A binder for this site on a GP-PDE domain-containing protein from Lactobacillales faced a problem of mixed chemistry. Leucine, proline and phenylalanine offered nonpolar surface to cover, but they lay among acids, bases and serines, which are costly to strip of water unless they receive a polar partner.

Target sequence: MVQIYAHRGSKGTHPENTLPAFSEAVRVGADGIELDVHLSKDGQVIVIHDETVDRTTNGKGLVREKTLEELKKLNAGSWFSKDFPAAKIPALKEVLSLLLQKNYRGTLMIEIKTDKYEYEGIEAQVSELMTKNEWPFRHAYCSFNLRSLERLSVIEPEAQLDLLMSDSMKKLDLAKTLPFIEGLHPKATWAFAHPQEIQEFPKRIRLWTVNTTEELERGLKEPVDALITDFPERAWYVKQLMKK

The starting design was a 93-residue minibinder: SDDDDRDRNELREDEDERDRRVLENGPTPEEREEGKEILQILLRQNERVMASMTREERKAYVDRVYRNDREKLKFHFGDLHEDFFKQLYALIN

A model of the two together, with the target as the first chain:
Amino acid sequence: MVQIYAHRGSKGTHPENTLPAFSEAVRVGADGIELDVHLSKDGQVIVIHDETVDRTTNGKGLVREKTLEELKKLNAGSWFSKDFPAAKIPALKEVLSLLLQKNYRGTLMIEIKTDKYEYEGIEAQVSELMTKNEWPFRHAYCSFNLRSLERLSVIEPEAQLDLLMSDSMKKLDLAKTLPFIEGLHPKATWAFAHPQEIQEFPKRIRLWTVNTTEELERGLKEPVDALITDFPERAWYVKQLMKK
Amino acid sequence: SDDDDRDRNELREDEDERDRRVLENGPTPEEREEGKEILQILLRQNERVMASMTREERKAYVDRVYRNDREKLKFHFGDLHEDFFKQLYALIN
């Protein structure tokens, strides 16, 4: 059964990578929740997509140049809607606490954002947060940066490690070859254009970003393991209708 | 994960345009360095696989990798594939 992963939480309906977006993803019963991590200036694991705060907050500048305290002063909701005036940039610890409180039992898919800045120590820090406690939910890692996935394969030998791909046959072949790679996350438009490659791929596949009803209908027919979507509730409805 | 992924931030060519450019002009210096890093990851993984093998098993393994993967690695990594296999064969001993 193709699973539904909430991209940065319910990004299409709530401000991305915030506690409201993750709470909504749990409410609608997403099978997975995807989020993005960077390090702050003072070494805290920060949940945000961009290297800067500019697009998703009222602030400006690089995440890596601000402390957790400075980041927590920013408003991360009002850019999206007046309905989220109190949303903040979360530390990963806060998301883990929320998911525990909400009794989340799915998968937390953590994207390690090291393809632009390396963030010394981020892999070990994230792994410690995920393995130091017995969380009632599963976790996995993905990245465009193969070096981060290799580091995690040593730090956390049994981790699920997934390679993100836009449209590169090189990455497709690397994912087949490398034993520490569990799966490939190709861009959906590429996957829809290459159905034989998807059908023949020997490992797990999760497509991003699958949003429209038409795309969701198409993706649910593919031999894939999950669809990563901004609209997990929409995806759930499309999935139920297709069962009939 | 998607809209702002690393591959897109560099004003990336599609796969066919990149392949044609690399054939005509060669890889960029950045692409060449990335290729070296990736091939070192591949080499380390093969070394881990081979760690539990006898010398004769290693030879058979490396010969199989060469036979099966040489053309694919040449396609993706150009002349760097030659140094990769030189290092891989050295691991037999």

All structures and binding outcomes here were computed, and none was checked by experiment.

In the starting model, binder helix 2 laid Ile38, Ile41, Leu42 and Gln45 across a patch formed by target Leu146, Leu174, Leu178, Pro179 and Phe180. Helix 3 met the target helix bearing Lys170 and Asp173, while the binder's acidic N-terminal loop reached toward target His7 and Trp208.

## Candidate 1: D5H+D14E+E15N

D5H+D14E+E15N was predicted to diminish binding relative to the start. Binder Asp5 had hydrogen-bonded to target Ser166 and rested against Trp208. Binder Asp14 had lacked a steady partner, and Glu15 in helix 1 had only grazed the target. The variant could not be placed reliably, so no new contacts could explain the loss. The start remained the current lead.

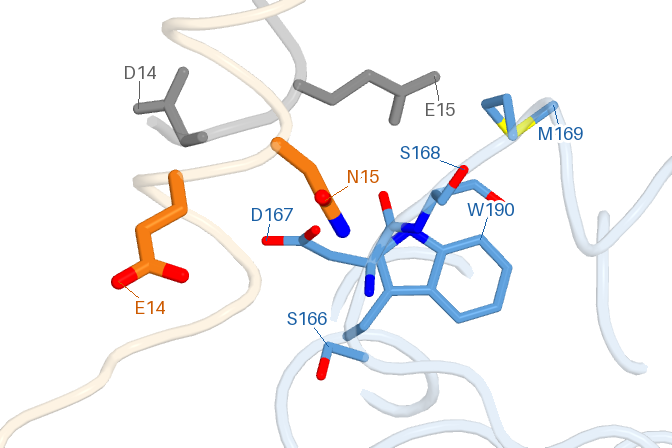
E15N and D14E, laid onto the earlier pose near target Ser166, Asp167, Ser168, Met169 and Trp190, with old side chains gray, new ones orange and target residues blue. Only one of the repeated predictions is pictured each time, with dashes for its possible hydrogen bonds; a bond that most other predictions lack is treated as absent in the text.

## Candidate 2: R6V+N46H

The pair R6V+N46H was predicted to boost binding and became the current lead. In binder helix 2, His46 leaned on target Pro179, where asparagine had made no lasting contact. Binder loop position 6 had no steady partner before or after. The imidazole ring may have usefully covered the proline, but the pose shifted too, and neither change was tested alone.

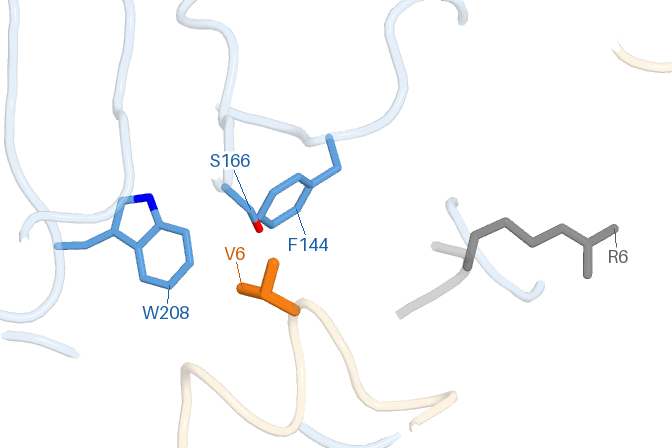
R6V near target Phe144, Ser166 and Trp208, with the old binder laid onto the new pose.

## Candidate 3: L42S+R48L

With L42S+R48L, predicted binding diminished sharply. In binder helix 2, Leu42 had touched target Leu178, and Arg48 had hydrogen-bonded to the side chain and backbone of target Ser153. Serine offers little nonpolar surface and a leucine side chain cannot donate hydrogen bonds, so either change could have hurt. No dependable pose emerged.

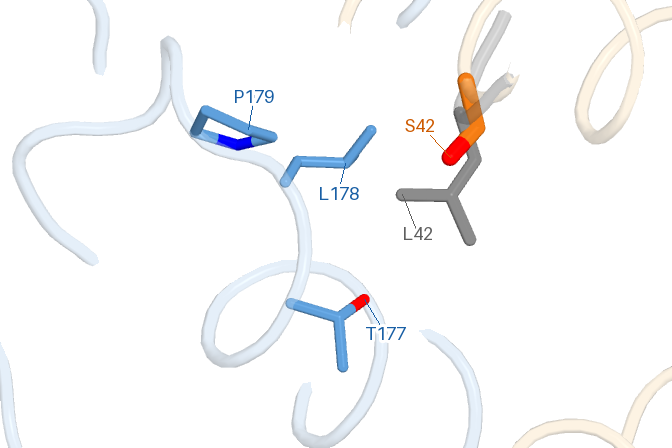
L42S, laid onto the earlier pose beside target Thr177, Leu178 and Pro179.

## Candidate 4: D16G

D16G was predicted to boost binding greatly. Asp16, in binder helix 1, had made a backbone hydrogen bond to target Asp167 while holding its own negative charge close to that acid. Glycine kept the bond and shed the charge, so relief of repulsion was the likely benefit. As the pose adjusted, binder Glu15 also gained a hydrogen bond to target Ser166. The change was carried forward.

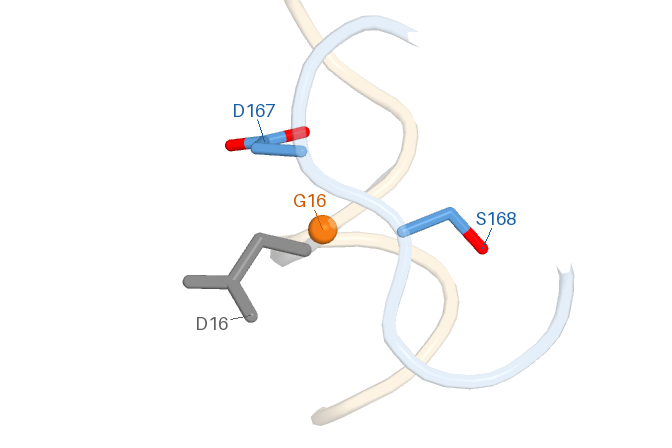
D16G beside target Asp167 and Ser168.

## Candidate 5: S1K+G16A+R48D

Together, S1K+G16A+R48D diminished predicted binding and were dropped. Binder position 1 stayed unengaged, and Ala16 kept the backbone bond to target Asp167 while adding some contact with it. Binder Asp48, however, lost both of arginine's hydrogen bonds to target Ser153. That loss was a plausible cause, though the three changes could not be separated.

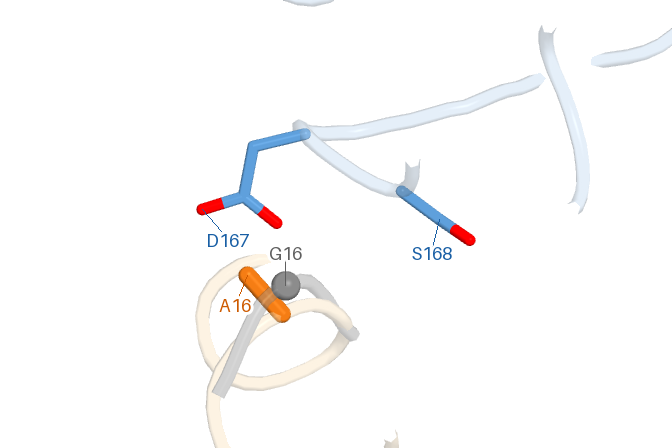
G16A next to target Asp167 and Ser168.

## Candidate 6: E15D+D69N

Binding was predicted to diminish steeply with E15D+D69N. Binder Glu15 had hydrogen-bonded to target Ser166 and formed a salt bridge with Lys171, while Asp69 in binder helix 3 had touched target Thr177. The variant docked differently, with its Asp15 at target Arg147 and its Asn69 at target Glu158. Aspartate, one methylene shorter than glutamate, perhaps could not reach the old partners, although D69N may have contributed.

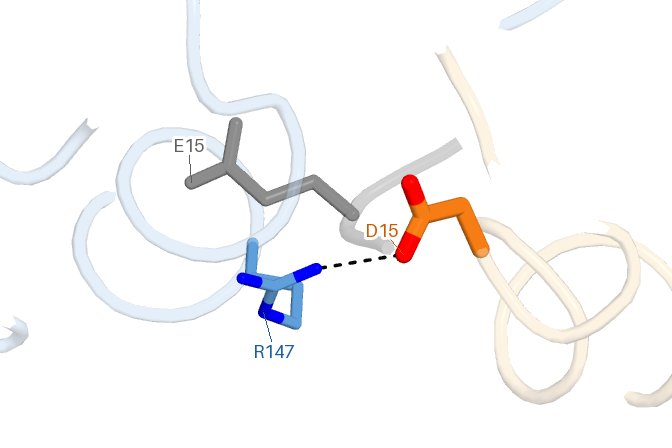
E15D and target Arg147, with the old binder laid onto the new pose.

## Candidate 7: H76L

On its own, H76L was predicted to diminish binding severely. His76 in binder helix 3 had nestled against target Met169, Lys170 and Asp173, hydrogen-bonding to the last. Leucine retained only the Lys170 contact, and the pose moved. This spot apparently suited a side chain that could both cover surface and offer the acid a polar partner.

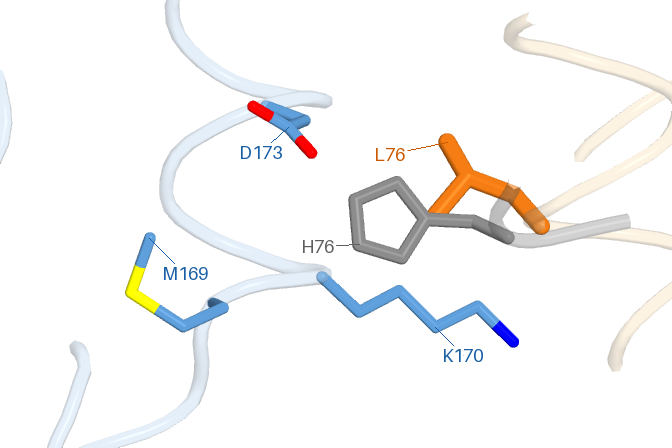
H76L among target Met169, Lys170 and Asp173.

## Candidate 8: Q45W

Q45W diminished binding in the prediction. Tryptophan in binder helix 2 met the same target residues as glutamine had, Pro179 and Phe180, but the pose shifted. The bulky indole may have been hard to seat there, despite its nonpolar surroundings.

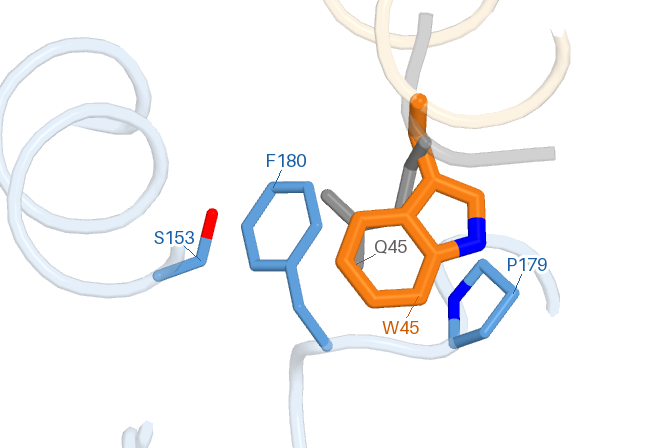
Q45W near target Ser153, Pro179 and Phe180.

## Candidate 9: K72T

K72T left predicted binding about the same, and the current lead stood. Both lysine and threonine at this position in binder helix 3 touched target Asp173. Lysine had formed no salt bridge there, which may explain why its charge was dispensable.

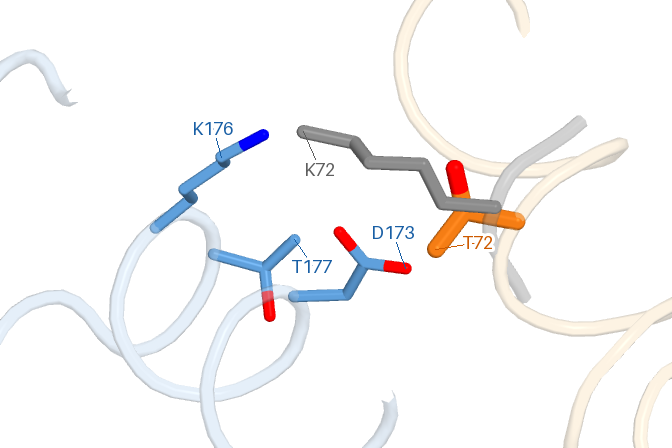
K72T near target Asp173, Lys176 and Thr177.

## Candidate 10: Q45L

A boost in binding was predicted for Q45L, which joined the current lead. Binder Leu45 still lay against target Pro179 and Phe180, and a moderately sized hydrocarbon probably matched them better than an amide. Binder Arg48 and Val49 gained contact with target Phe180 as Ile41 lost it, and binder Asp69 acquired a hydrogen bond to target Thr177.

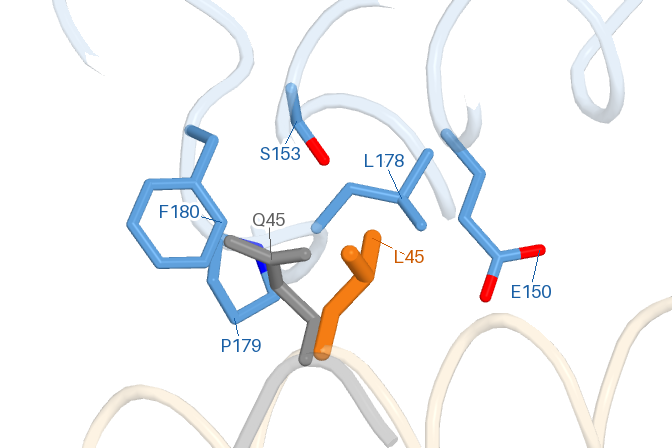
Q45L with target Glu150, Ser153, Leu178, Pro179 and Phe180.

## Candidate 11: G35D

G35D was predicted to diminish binding greatly. Gly35 in binder helix 2 had made no steady contact, whereas aspartate formed a salt bridge with target Lys170. Yet the pose shifted: binder Leu42 left target Thr177, binder His46 left target Pro179, and binder Arg48 lost its bond to the target's Ser153 backbone. The new ion pair seemed to come at the expense of the helix's overall fit.

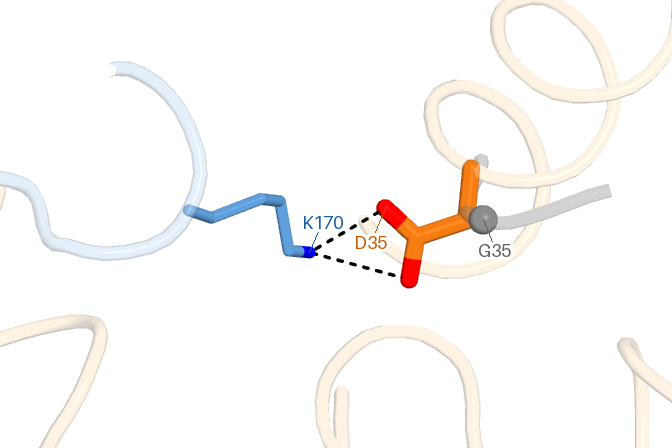
G35D beside target Lys170.

## Candidate 12: L42T+L45Y

Modelled binding diminished with L42T+L45Y. Binder Thr42 kept contact with target Leu178 but not Thr177. Binder Tyr45 still met target Pro179 and Phe180, while nearby binder Arg48 lost contacts with target Ser153 and Phe180. Either the smaller residue at 42 or the larger ring at 45 could have displaced the helix.

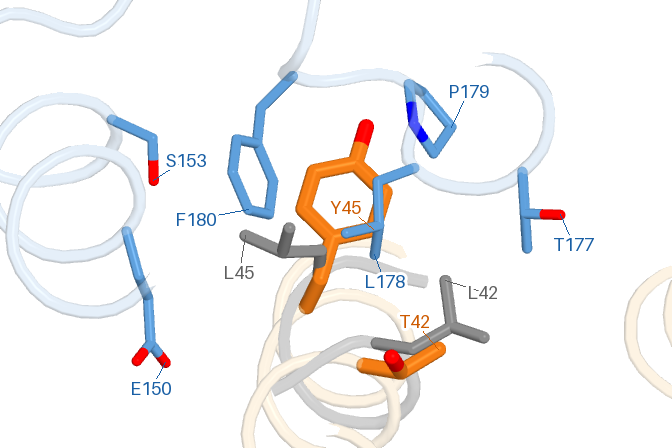
L45Y and L42T with target Glu150, Ser153, Thr177, Leu178, Pro179 and Phe180.

## Candidate 13: D7P+D14T+L45G

The combination D7P+D14T+L45G was predicted to boost binding, and all three changes were kept. Two previously idle binder loop positions engaged: Pro7 settled against target Phe144, and Thr14 hydrogen-bonded to target Asp167. Binder Gly45 only brushed the patch that leucine had covered, but in the shifted pose binder Asp19 formed a salt bridge with target Lys170. Gains in the loop and helix 1 may have outweighed lost packing, so glycine itself could not be credited.

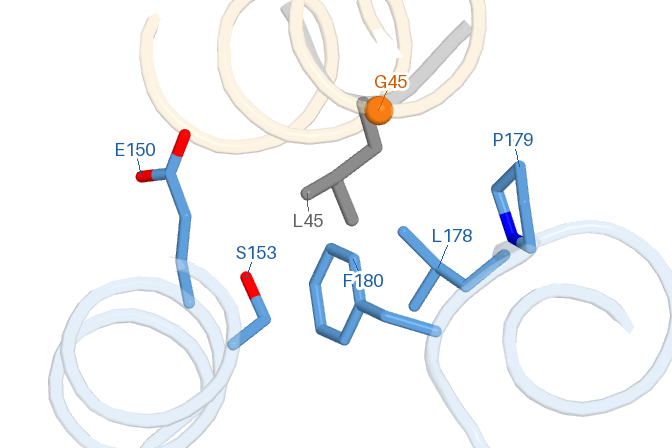
L45G facing target Glu150, Ser153, Leu178, Pro179 and Phe180.

## Candidate 14: E15V+D19P+L42P

E15V+D19P+L42P drastically diminished predicted binding. Binder Val15 lost glutamate's links to target Ser166 and Lys171, and binder Pro19 lost aspartate's links to target Ser168 and Lys170. Binder Pro42 retained only target Leu178. Proline also lacks the backbone NH that helices rely on, so distortion may have compounded the loss of polar contacts.

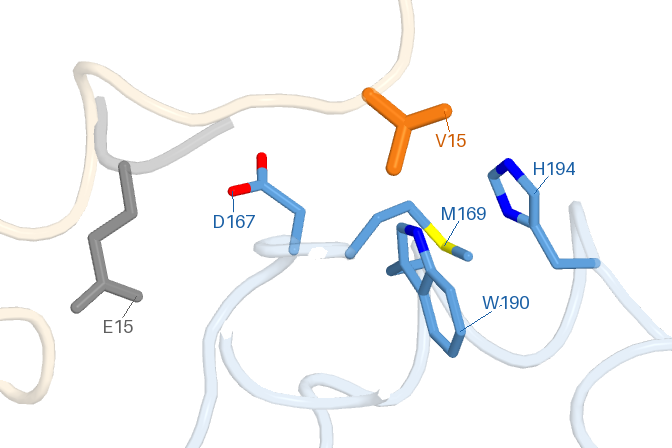
E15V near target Asp167, Met169, Trp190 and His194, with the old binder laid onto the new pose.

## Candidate 15: G45F

G45F was predicted to diminish binding. Phenylalanine restored contact with target Pro179 and Phe180, but binder His46 came off that proline and binder Asp19 lost its salt bridge to target Lys170. As with tryptophan and possibly tyrosine, an aromatic ring here seemed to cost more elsewhere than it gained locally.

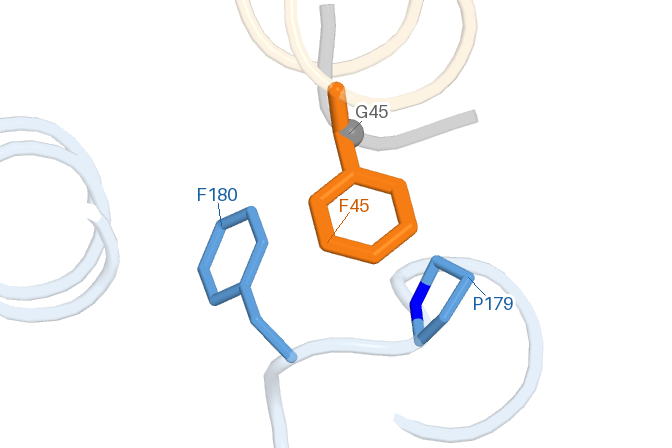
G45F against target Pro179 and Phe180.

## Candidate 16: D2K

Predicted binding was essentially unchanged by D2K, which was not kept. Asp2 in the binder's loop had sat near another acid, target Asp230, whereas lysine found no steady partner. That repulsion may have mattered little at the chain's end, or its relief was offset by loss of the salt bridge from binder Asp19 to target Lys170.

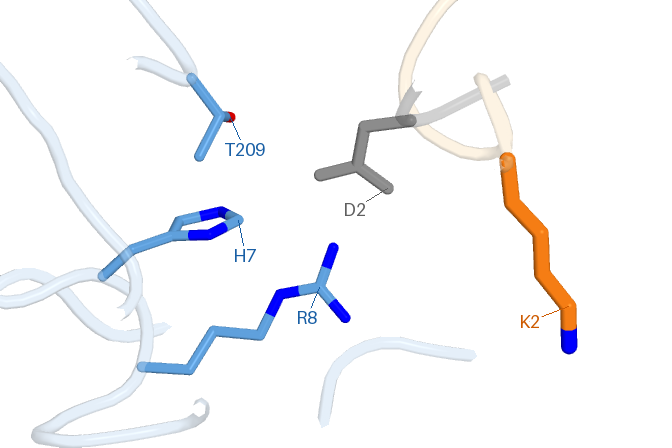
D2K near target His7, Arg8 and Thr209.

## Candidate 17: E15V

Tested alone, E15V was predicted to diminish binding sharply. Valine merely grazed target Asp167 and could replace neither glutamate's hydrogen bonds to target Ser166 nor its salt bridge with Lys171. Binder Thr14, Gly16 and Asp19 also lost hydrogen bonds to the target, suggesting that Glu15 anchored this whole stretch. A large loss thus did not require the prolines of candidate 14.

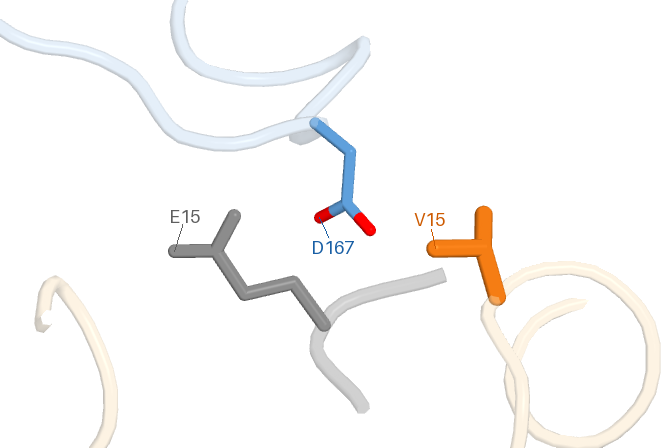
E15V and target Asp167, with the old binder laid onto the new pose.

## Candidate 18: R44N

R44N made no appreciable difference to predicted binding, so arginine stayed. This position in binder helix 2 traded a salt bridge with target Glu150 for a hydrogen bond to the same residue. A neutral polar partner apparently served about as well.

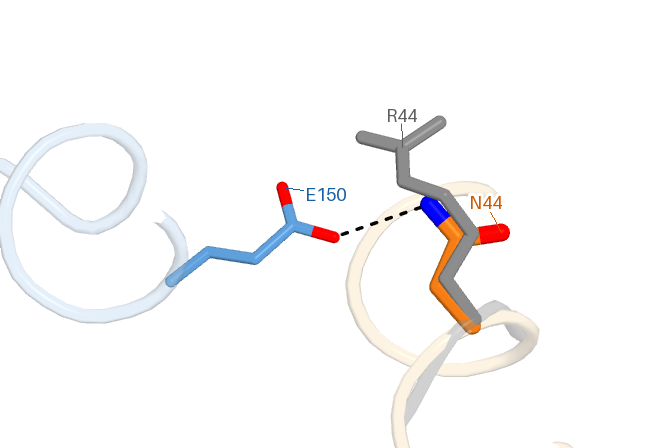
R44N beside target Glu150.

## What this target wanted

The best design overall was candidate 13: SDDDDVPRNELRETEGERDRRVLENGPTPEEREEGKEILQILLRGHERVMASMTREERKAYVDRVYRNDREKLKFHFGDLHEDFFKQLYALIN

It carried R6V+D7P+D14T+D16G+Q45G+N46H, which together were predicted to boost binding greatly over the start, and its interface was modelled with confidence.

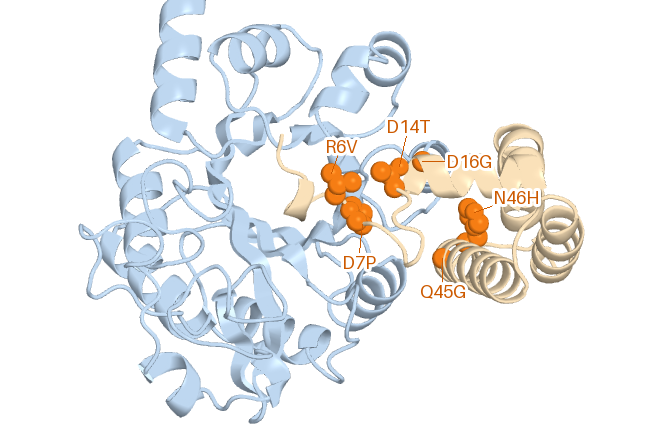
The whole final complex, with the target pale blue, the binder pale orange and side chains that differ from the start as orange spheres.

The predictions favored precise polar matching around target residues 166 to 173. The clearest preferences on the binder were glutamate at 15 for target Ser166 and Lys171, glycine over aspartate at 16 beside target Asp167, and histidine at 76 for target Asp173.

Along helix 2, the favored models kept nonpolar Ile38, Ile41 and Leu42 on the target's leucines and Arg48 on target Ser153, although none was varied alone. Binder Pro7, Thr14 and His46 added contacts, but were likewise supported only in combination. Binder positions 2, 44 and 72 tolerated the replacements tried.

The predictions argued against aromatic rings at binder position 45, where leucine had improved on glutamine and glycine was accommodated. They also disfavored aspartate at 35, despite its salt bridge, and purely nonpolar replacements at 15 or 76. Above all, they favored new contacts that left the main existing ones in place.